# Reading an Antibody Interface on a Type IV Pilin

The target is a type IV pilin from the archaeon Halorubrum sp. Atlit-26R; pilins of this kind are the subunits of thin surface filaments. No laboratory measurements were used: the structures and the binding outcomes alike are computational predictions.

Target sequence: MDTLKSSASSSNLTRRLGLGDQLGDTAPQATFTIDDNSTDTINITKTGGQSIDGDDLALSVDGERVNESIGGGPWQTGERRQISSDSEFAGGEAVVRIIHDPSGNAIFERTWDFS

The binder is an antibody Fv, with residues numbered sequentially along each chain.

Starting design: VH: DVQLQESGPSLVKPSQTLSLTCSVTGDSITVKYVSWIRKFPGNRLEYMGFVDKNGDTYYNPSLKSRISITRDTSKNQYYLDLNSVTTEDTATYYCANSGLAYWGQGTLVTVSA VL: DIVLTQSPATLSVTPGNSVSLSCRASQSIMNDLHWYQQKSHESPRLLIKYASTRLSGIPSRFSGSGSGTDFTLSINSVETEDFGMYFCQQDYLPHRTFGGGTKLEIK

Modelled complex:
């Protein structure tokens, strides 16, 4: 029942999550850089940290999930991935996030100009 | 391929700012981020941080109060500034890219009164 | 910080013999462990990434193994060009750390 967190304080959530952090519900630590984009793809390079299975990752743009997954299996430092969106990106600035589905957390966030 | 080369003063006085330049030649448009690493006397290597092509940085927590890593895209140059140096900052400084696969030749910086 | 402890600090070997270099991590880093060689007056050279993946152009006498906390770099039939320093490095956290190094020298 305490999983409903619409009004719960962050300290209460932190205590419960601390008790349950033994398995794959912990967000991996990694760094990324956005290279460029086309009308419906974005290219991102992993620049550091844990290797992460791309099948566990999704791209979000202005809070809207744009694909089922990034895919491509384990994503290692130095590797570039071309990430397809189900629909064309709107022009202009938007917030790009990488979501780690098993943990439910964004592991990367950056404002990007989709010109 | 890409070539990296460090440059800057070889002698810096304590309390001053150590400033180095990494010049990138060759396939510079594919450079996604540049890291700075230093090697102390006695063969200890320390990762200092990086700046990526978008200007975003990551810094070693032990250096975070003193370090600045920046870039100039028009010159294909990347800069390290380390403030308030002491003799313990004496080291050979390297820049590197591609997950630390490609390194410059390194430049020795001595901090001495 | 993740501490990488390399042993031995110095390893003397006659060319033609085989050696193993140890790197131990202070916590599990899965396979995010990389091996570098640094010869006198040269920059570090990446040999092995992700514990066991040899980079293109690296002689097959070099191999890496291990996962978790214990890692080994093996050099079969050491050649005179192999003498120098060897470092392990982890990228499990964005704050990368290096081991203290093993000096491989001629016996």
């Amino acid at each position: 029942m305490d999983t409903l967190k619409s009004s719960a304080s962050s300290s209460n959530l932190t205590r419960r999550l601390g008790l349950g952090d033994q398995l794959g519900d912990t967000a991996p630590q990694a760094t990324f850089t956005i290279d460029d984009n086309s009308t419906d793809t974005i290219n991102i390079t992993k620049t550091g940290g844990q290797s992460i299975d791309g099948d566990d990752l999704a791209l979000s743009v202005d809070g809207e999930r744009v694909n089922e997954s990034i895919g491509g299996g384990p994503w290692q430092t130095g590797e570039r991935r071309q990430i397809s969106s189900d629909s064309e990106f709107a022009g202009g600035e938007a917030v790009v996030r990488i979501i780690h589905d098993p943990s439910g957390n964004a592991i990367f966030e950056r404002t990007w100009d989709f010109s | 391929d890409v070539q990296l080369q460090e440059s800057g003063p070889s002698l810096v006085k304590p309390s001053q700012t150590l400033s180095l330049t990494c010049s990138v030649t060759g396939d510079s448009i594919t450079v996604k981020y540049v890291s700075w690493i230093r090697k102390f006397p006695g063969n200890r290597l320390e990762y200092m941080g990086f700046v990526d092509k978008n200007g975003d940085t990551y810094y070693n927590p032990s250096l975070k109060s003193r370090i600045s890593i920046t870039r100039d895209t028009s010159k294909n140059q990347y800069y390290l500034d380390l403030n308030s140096v002491t003799t313990e900052d004496t080291a050979t400084y390297y820049c590197a890219n591609s997950g630390l696969a490609y390194w410059g030749q390194g430049t020795l910086v001595t901090v001495s009164a | 910080d993740i501490v990488l402890t390399q042993s031995p600090a110095t390893l003397s070997v006659t060319p033609g013999n085989s050696v193993s270099l140890s790197c131990r991590a202070s916590q599990s880093i899965m396979n995010d462990l990389h091996w570098y060689q640094q010869k006198s007056h040269e920059s570090p050279r990446l040999l092995i990434k992700y514990a066991s993946t040899r980079l293109s152009g690296i002689p097959s006498r070099f191999s890496g193994s291990g996962s978790g906390t214990d890692f080994t770099l093996s050099i079969n039939s050491v050649e005179t060009e192999d003498f120098g320093m060897y470092f392990c490095q982890q990228d499990y956290l964005p704050h990368r750390t290096f081991g203290g190094g093993t000096k491989l020298e001629i016996k």

In its modelled pose, the starting design met target strands carrying T31, T33, D35, T45, T47 and R110, and loops carrying Q29, G49, Q50, Q76 and T77. Heavy-chain D52 and N54 hydrogen-bonded to the target's T33, while K32 and D56 formed salt bridges with D35 and R110. K32 also sat close to R80, a like charge. Light-chain Y50, D91, Y92, L93, P94 and R96 covered the loops and reached T31 and T47.

Each round altered the working design, which was replaced only when a variant ranked better.

## Round 1: heavy-chain 54 and light-chain 94

The changes were N to W at position 54 of the heavy chain and P to N at position 94 of the light chain. N54 hydrogen-bonded to the target's T33 and to the backbone of I34, and its own backbone bonded to R110. P94 packed against Q29, T31 and G49.

The pair ranked far worse in the predictions, and the working design stayed as it was. The model did not settle on a placement for the variant. Tryptophan is much larger than asparagine and cannot replace its amide, which may have contributed, but the two changes were not separated.

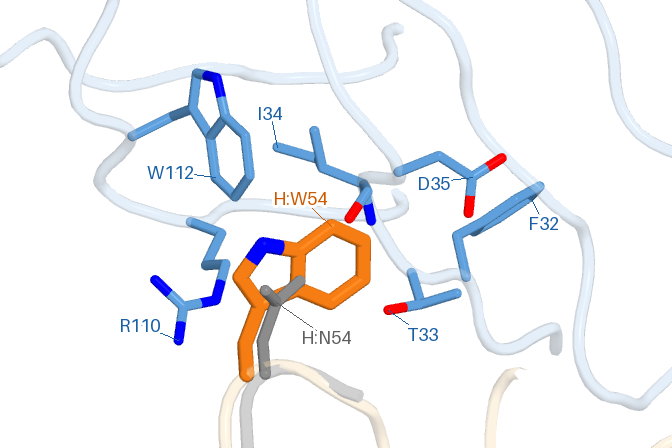
Close-up of heavy-chain N to W at position 54, laid onto the earlier design's pose, with the old side chain gray, the new one orange, and target residues F32, T33, I34, D35, R110 and W112 blue. Dashes in these pictures mark polar contacts in a single prediction; some don't hold up in repeat predictions, and the text doesn't count them.

## Round 2: heavy-chain 33 and 54

Two heavy-chain changes came together: Y to R at position 33 and N to K at position 54. Y33 packed on the target's T47; N54 held the contacts with T33, I34 and R110 described above.

Predicted binding was greatly reduced, so neither change was kept. Again no dependable pose emerged. Both changes added positive charge, and K54 would have been placed near the target's R110, a plausible source of repulsion.

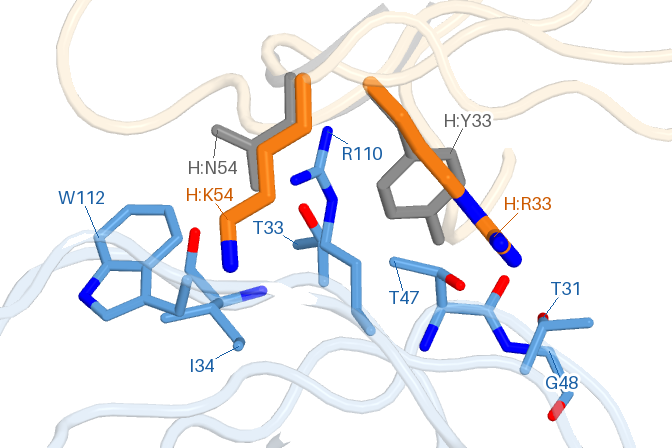
Close-up of heavy-chain Y to R at position 33 and N to K at position 54, laid onto the earlier design's pose, with target residues T31, T33, I34, T47, G48, R110 and W112.

## Round 3: heavy-chain 52 and light-chain 96

Here D became H at position 52 of the heavy chain, and R became T at position 96 of the light chain. D52 hydrogen-bonded to the target's T33 and packed on it. The side chain of R96 hydrogen-bonded to the backbone of T47.

This combination was computed to be strongly unfavorable, and the working design was unchanged. Its pose was too uncertain to read new contacts. Threonine is much shorter than arginine and may not have reached T47, though the histidine could equally have been at fault.

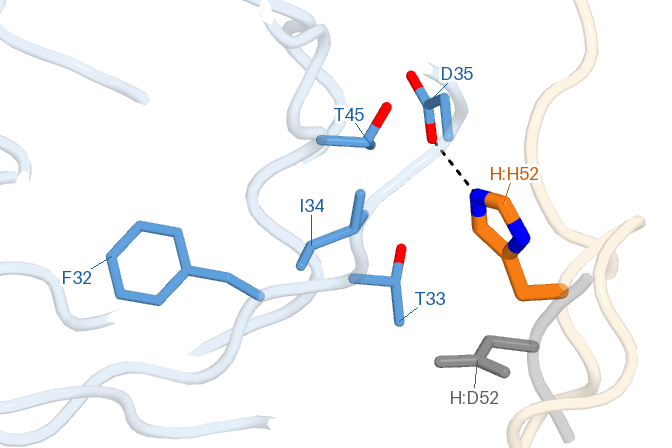
Close-up of heavy-chain D to H at position 52, with target residues F32, T33, I34, D35 and T45.

## Round 4: heavy-chain 54 and light-chain 32

The heavy chain took N to F at position 54, and the light chain took D to T at position 32. N54 still made its hydrogen bonds to T33, I34 and R110, whereas D32 had only marginal contact with the target's Q50 and S51.

The variant scored far below the working design, which was retained. No reliable placement was predicted. Phenylalanine's side chain cannot hydrogen-bond as asparagine's can, a likely handicap at position 54, although the light-chain change may have mattered too.

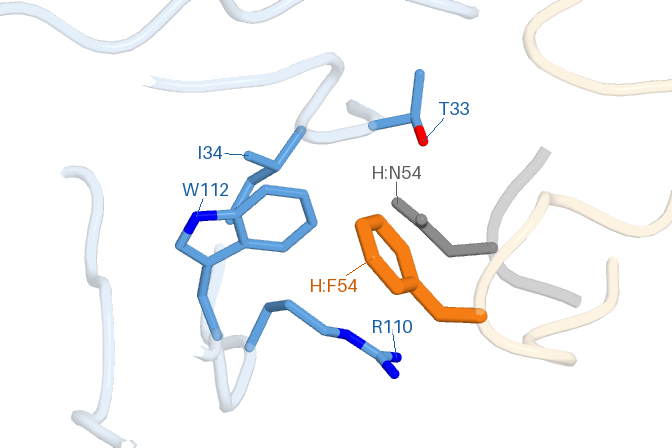
Close-up of heavy-chain N to F at position 54, with target residues T33, I34, R110 and W112.

## Round 5: light-chain 50 and 92

Both changes were in the light chain: Y to L at position 50 and Y to H at position 92. Y50 packed on the target's Q76 and hydrogen-bonded to the backbone of T77. Y92 packed on Q50 and shared a backbone-to-backbone hydrogen bond with it.

The result ranked far worse by prediction, and both changes were dropped. H92 kept its predecessor's contacts, but L50 kept only the packing on Q76. The pose shifted, and D91 lost side-chain hydrogen bonds to G49 and T77. Leucine's inability to replace the tyrosine hydrogen bond probably contributed.

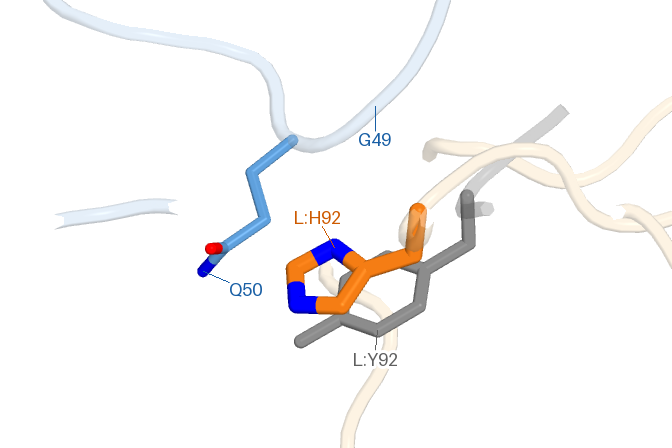
Close-up of light-chain Y to H at position 92, with target residues G49 and Q50.

## Round 6: heavy-chain 33 and light-chain 94

Y to N at heavy-chain position 33 was combined with P to S at light-chain position 94. The tyrosine packed on the target's T47, and the proline on Q29, T31 and G49.

Computed binding fell sharply, and the working design carried on unaltered. The model gave no trustworthy pose. Both replacements were small and polar, so lost packing surface is a reasonable suspicion for the pair.

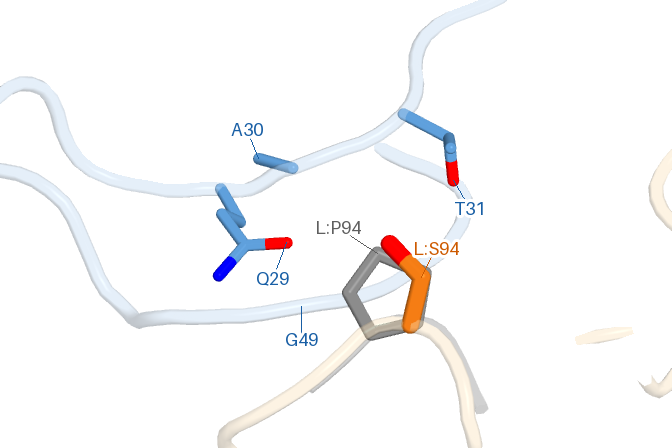
Close-up of light-chain P to S at position 94, laid onto the earlier design's pose, with target residues Q29, A30, T31 and G49.

## Round 7: light-chain 94

A single change, P to L at light-chain position 94, tested the residue packed against the target's Q29, T31 and G49.

It was predicted to be highly unfavorable and was not adopted. With nothing else altered, the loss belonged to this change. Leucine is also hydrophobic, so greasiness alone did not suffice; proline's rigidity may have mattered, but without a settled pose the contacts could not show why.

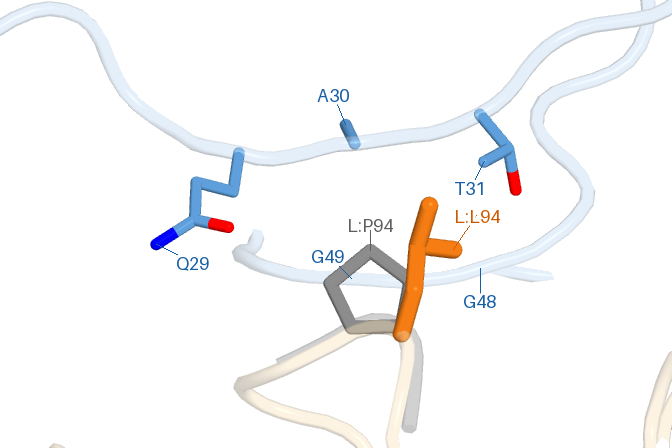
Close-up of light-chain P to L at position 94, laid onto the earlier design's pose, with target residues Q29, A30, T31, G48 and G49.

## Round 8: light-chain 50 and 93

The light chain changed from Y to T at position 50 and from L to F at position 93. Y50 packed on the target's Q76 and hydrogen-bonded to the backbone of T77, while L93 packed on Q29.

Predicted binding was again much reduced, leaving the working design in place. No firm pose was found. Threonine is far smaller than tyrosine and phenylalanine bulkier than leucine, so either mismatch could have contributed.

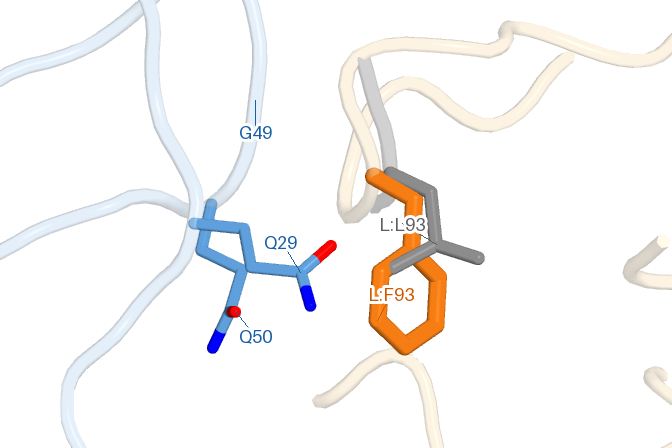
Close-up of light-chain L to F at position 93, with target residues Q29, G49 and Q50.

## Round 9: light-chain 91

Only light-chain position 91 changed, from D to E. The aspartate hydrogen-bonded to the target's T77 and to G49, with both its side chain and its backbone engaging the glycine.

The variant ranked better in the predictions, and E91 was carried forward. Surprisingly, E91 kept only the packing on T77, while neighboring D32 gained a hydrogen bond to S51. The listed contacts did not explain the gain, though the negative charge was preserved.

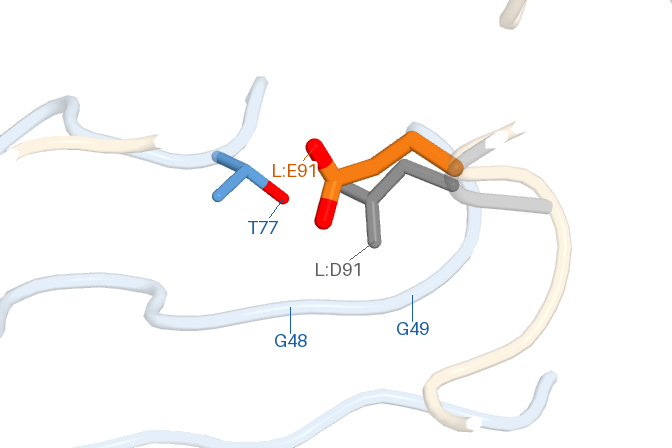
Close-up of light-chain D to E at position 91, with target residues G48, G49 and T77.

## Round 10: heavy-chain 33 and light-chain 30

Y to F at heavy-chain position 33 was paired with M to G at light-chain position 30. Y33 packed on the target's T47; M30 only grazed S51.

This pair scored above the working design by computation, so F33 and G30 both joined it. F33 kept the packing on T47, F50 added its own there, and G30 made no steady contact. Retaining the aromatic ring while shedding a hydroxyl may have suited this spot, but the credit was shared.

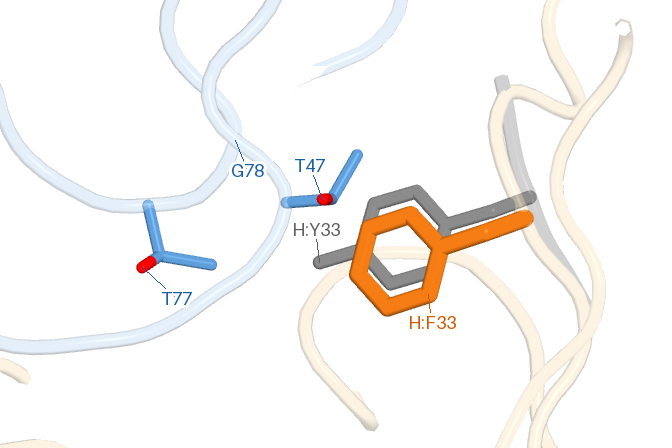
Close-up of heavy-chain Y to F at position 33, with target residues T47, T77 and G78.

## Round 11: heavy-chain 50 and 52

The heavy chain took F to Y at position 50 and D to L at position 52. F50 packed on the target's T47, and D52 both packed on T33 and hydrogen-bonded to it.

The double change was computed to be severely unfavorable, and neither part was kept. The variant had no dependable pose. Leucine's side chain cannot hydrogen-bond to T33, a likely cost, but the effect of the added hydroxyl at position 50 remained unknown.

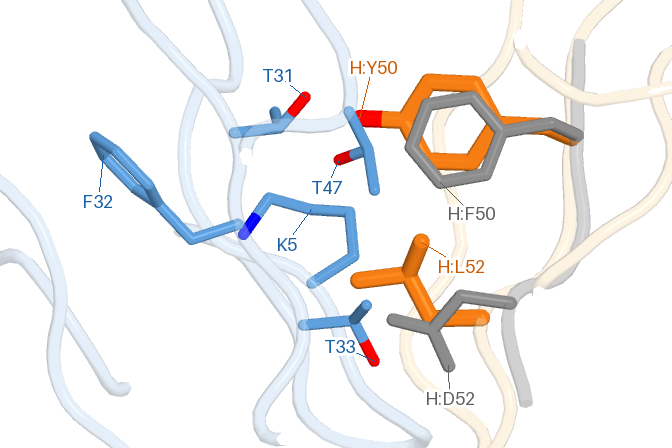
Close-up of heavy-chain F to Y at position 50 and D to L at position 52, laid onto the earlier design's pose, with target residues K5, T31, F32, T33 and T47.

## Round 12: heavy-chain 30 and 54

T to K at position 30 and N to Y at position 54 were introduced together in the heavy chain. T30 had no steady target contact; N54 still bonded to T33, I34 and R110.

By prediction, the variant ranked far worse, and the working design stood. K30 also touched nothing steadily. Y54 packed on I34 and D35 and hydrogen-bonded to D35's backbone, but the asparagine's former bonds were gone, and K53 no longer packed on D35. The new contacts apparently did not compensate.

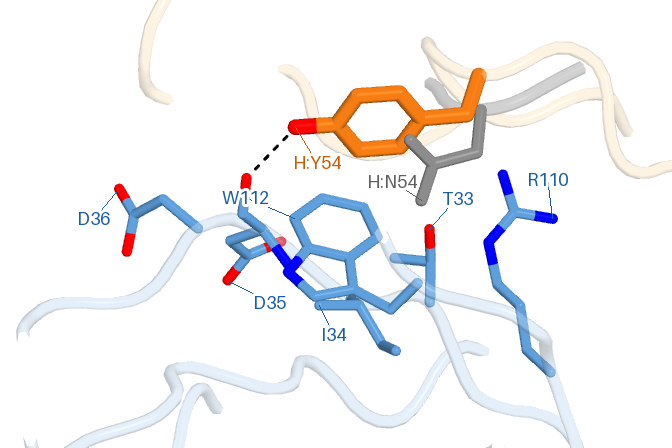
Close-up of heavy-chain N to Y at position 54, with target residues T33, I34, D35, D36, R110 and W112.

## Round 13: heavy-chain 32 and light-chain 96

The heavy chain changed from K to G at position 32, and the light chain from R to P at position 96. K32 formed a salt bridge with the target's D35, packed on T45 and lay near the like-charged R80. R96 hydrogen-bonded to the backbone of T47.

Predicted binding dropped heavily, and both changes were set aside. Neither new residue made steady contact. The pose shifted, costing contacts at N54, Y92 and P94. Both replacements removed long, charged side chains, which may explain the lost anchoring.

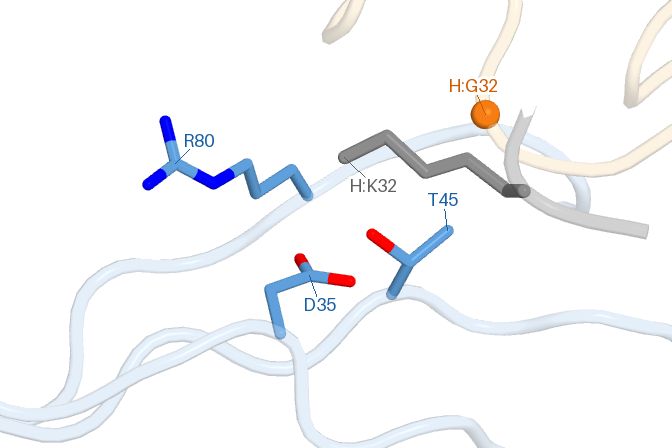
Close-up of heavy-chain K to G at position 32, with target residues D35, T45 and R80.

## Round 14: light-chain 93

One light-chain change was made, L to G at position 93, where the leucine packed on the target's Q29.

The change ranked worse, a plain predicted loss, and was rejected. G93 made only faint contact with Q29, G49 and Q50. E91 gained packing on G49 and a hydrogen bond to T77, yet N54 lost packing on R110 and P94 lost it on G49. Glycine's missing side chain probably cost useful surface.

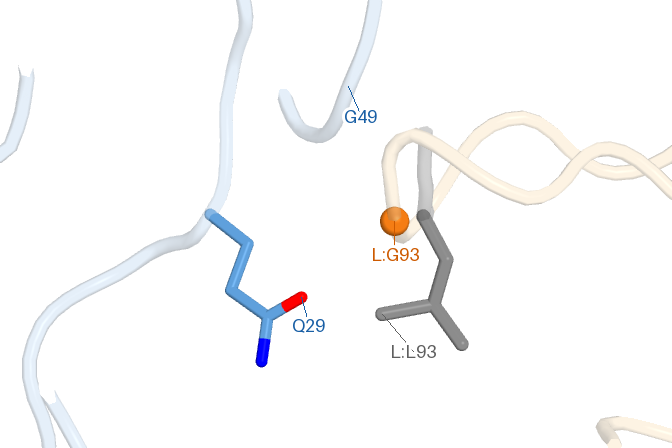
Close-up of light-chain L to G at position 93, with target residues Q29 and G49.

## Round 15: heavy-chain 32 and light-chain 94

K to G at heavy-chain position 32 now accompanied P to L at light-chain position 94. K32 contacted the target's D35 and T45, and P94 packed on Q29, T31 and G49.

The pair was computed to be very unfavorable, so the working design remained. G32 touched nothing steadily; L94 packed on Q29, A30 and T31 but not G49. K53 gained a salt bridge with D35, but the pose shifted, and Y92 and L93 lost contacts. The replacement salt bridge evidently was not enough in this setting.

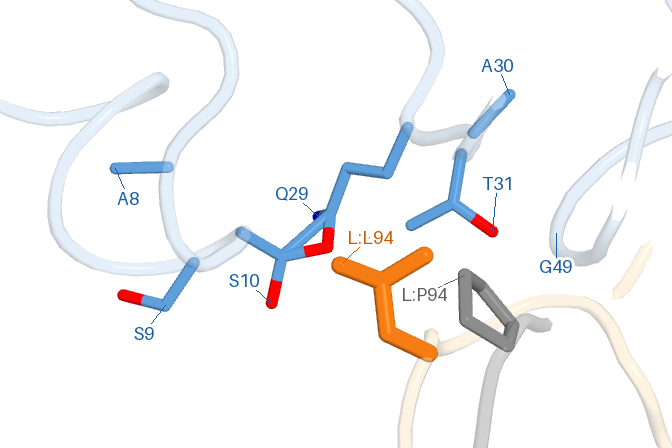
Close-up of light-chain P to L at position 94, with target residues A8, S9, S10, Q29, A30, T31 and G49.

## Round 16: heavy-chain 32 and light-chain 32

Position 32 changed in both chains: K to P in the heavy chain and D to N in the light chain. Heavy-chain K32 bridged to the target's D35, packed on T45 and sat near R80. Light-chain D32 packed on Q50 and hydrogen-bonded to S51, including its backbone.

Predicted binding was improved, and both changes entered the working design. P32 kept the packing on T45, and N32 kept Q50 and the bond to S51's backbone. K53 took up a salt bridge with D35, while E91 packed on G49 and bonded to T77. Removing a positive charge near R80 may have helped, but the two changes were not separated.

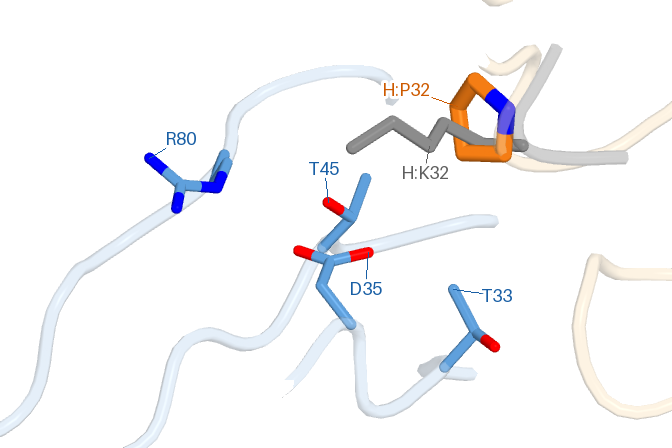
Close-up of heavy-chain K to P at position 32, with target residues T33, D35, T45 and R80.

## The overall best design

The design from round 16 was the overall best, ranking far better than the start by prediction. It carried heavy-chain P32 and F33 and light-chain G30, N32 and E91.

Final design: VH: DVQLQESGPSLVKPSQTLSLTCSVTGDSITVPFVSWIRKFPGNRLEYMGFVDKNGDTYYNPSLKSRISITRDTSKNQYYLDLNSVTTEDTATYYCANSGLAYWGQGTLVTVSA VL: DIVLTQSPATLSVTPGNSVSLSCRASQSIGNNLHWYQQKSHESPRLLIKYASTRLSGIPSRFSGSGSGTDFTLSINSVETEDFGMYFCQQEYLPHRTFGGGTKLEIK

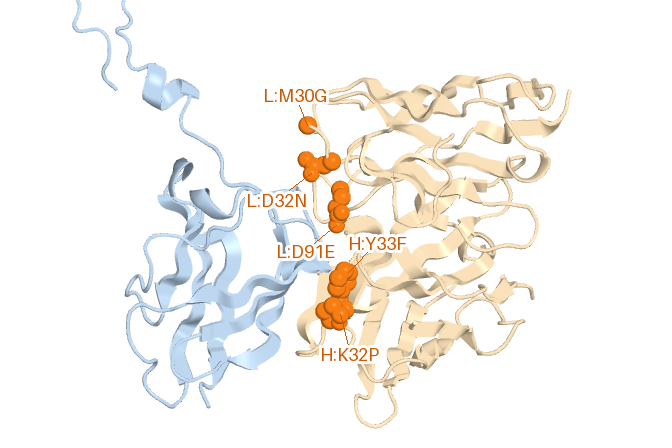
The whole final complex, with the target pale blue, the binder pale orange, and the side chains that differ from the start shown as orange spheres.

## What this target wants from a binder

The predictions favored keeping heavy-chain N54, whose compact amide side chain served T33 and I34 while its backbone met R110. W, K, F and Y all fared far worse there, though always alongside another change. D52, bonded to T33, was likewise best left alone, with the same caution. D56 and K53 offered charges matched to R110 and D35, but neither was varied.

Near T47, an aromatic residue at heavy-chain position 33 was favored over R or N, and F50 supplied more aromatic packing. At position 32, proline kept contact with T45 where glycine did not, although every change there had a partner.

On the light chain, the clearest lessons came from single changes: E was favored over D at position 91, P over L at 94, and L over G at 93. Y50, reaching Q76 and T77, and R96, reaching T47's backbone, also seemed worth keeping, but their replacements were never tested alone.

Overall, the predictions advise against bulky or positively charged residues at heavy-chain 54, loss of packing surface against Q29, and trading established hydrogen bonds for new contacts elsewhere.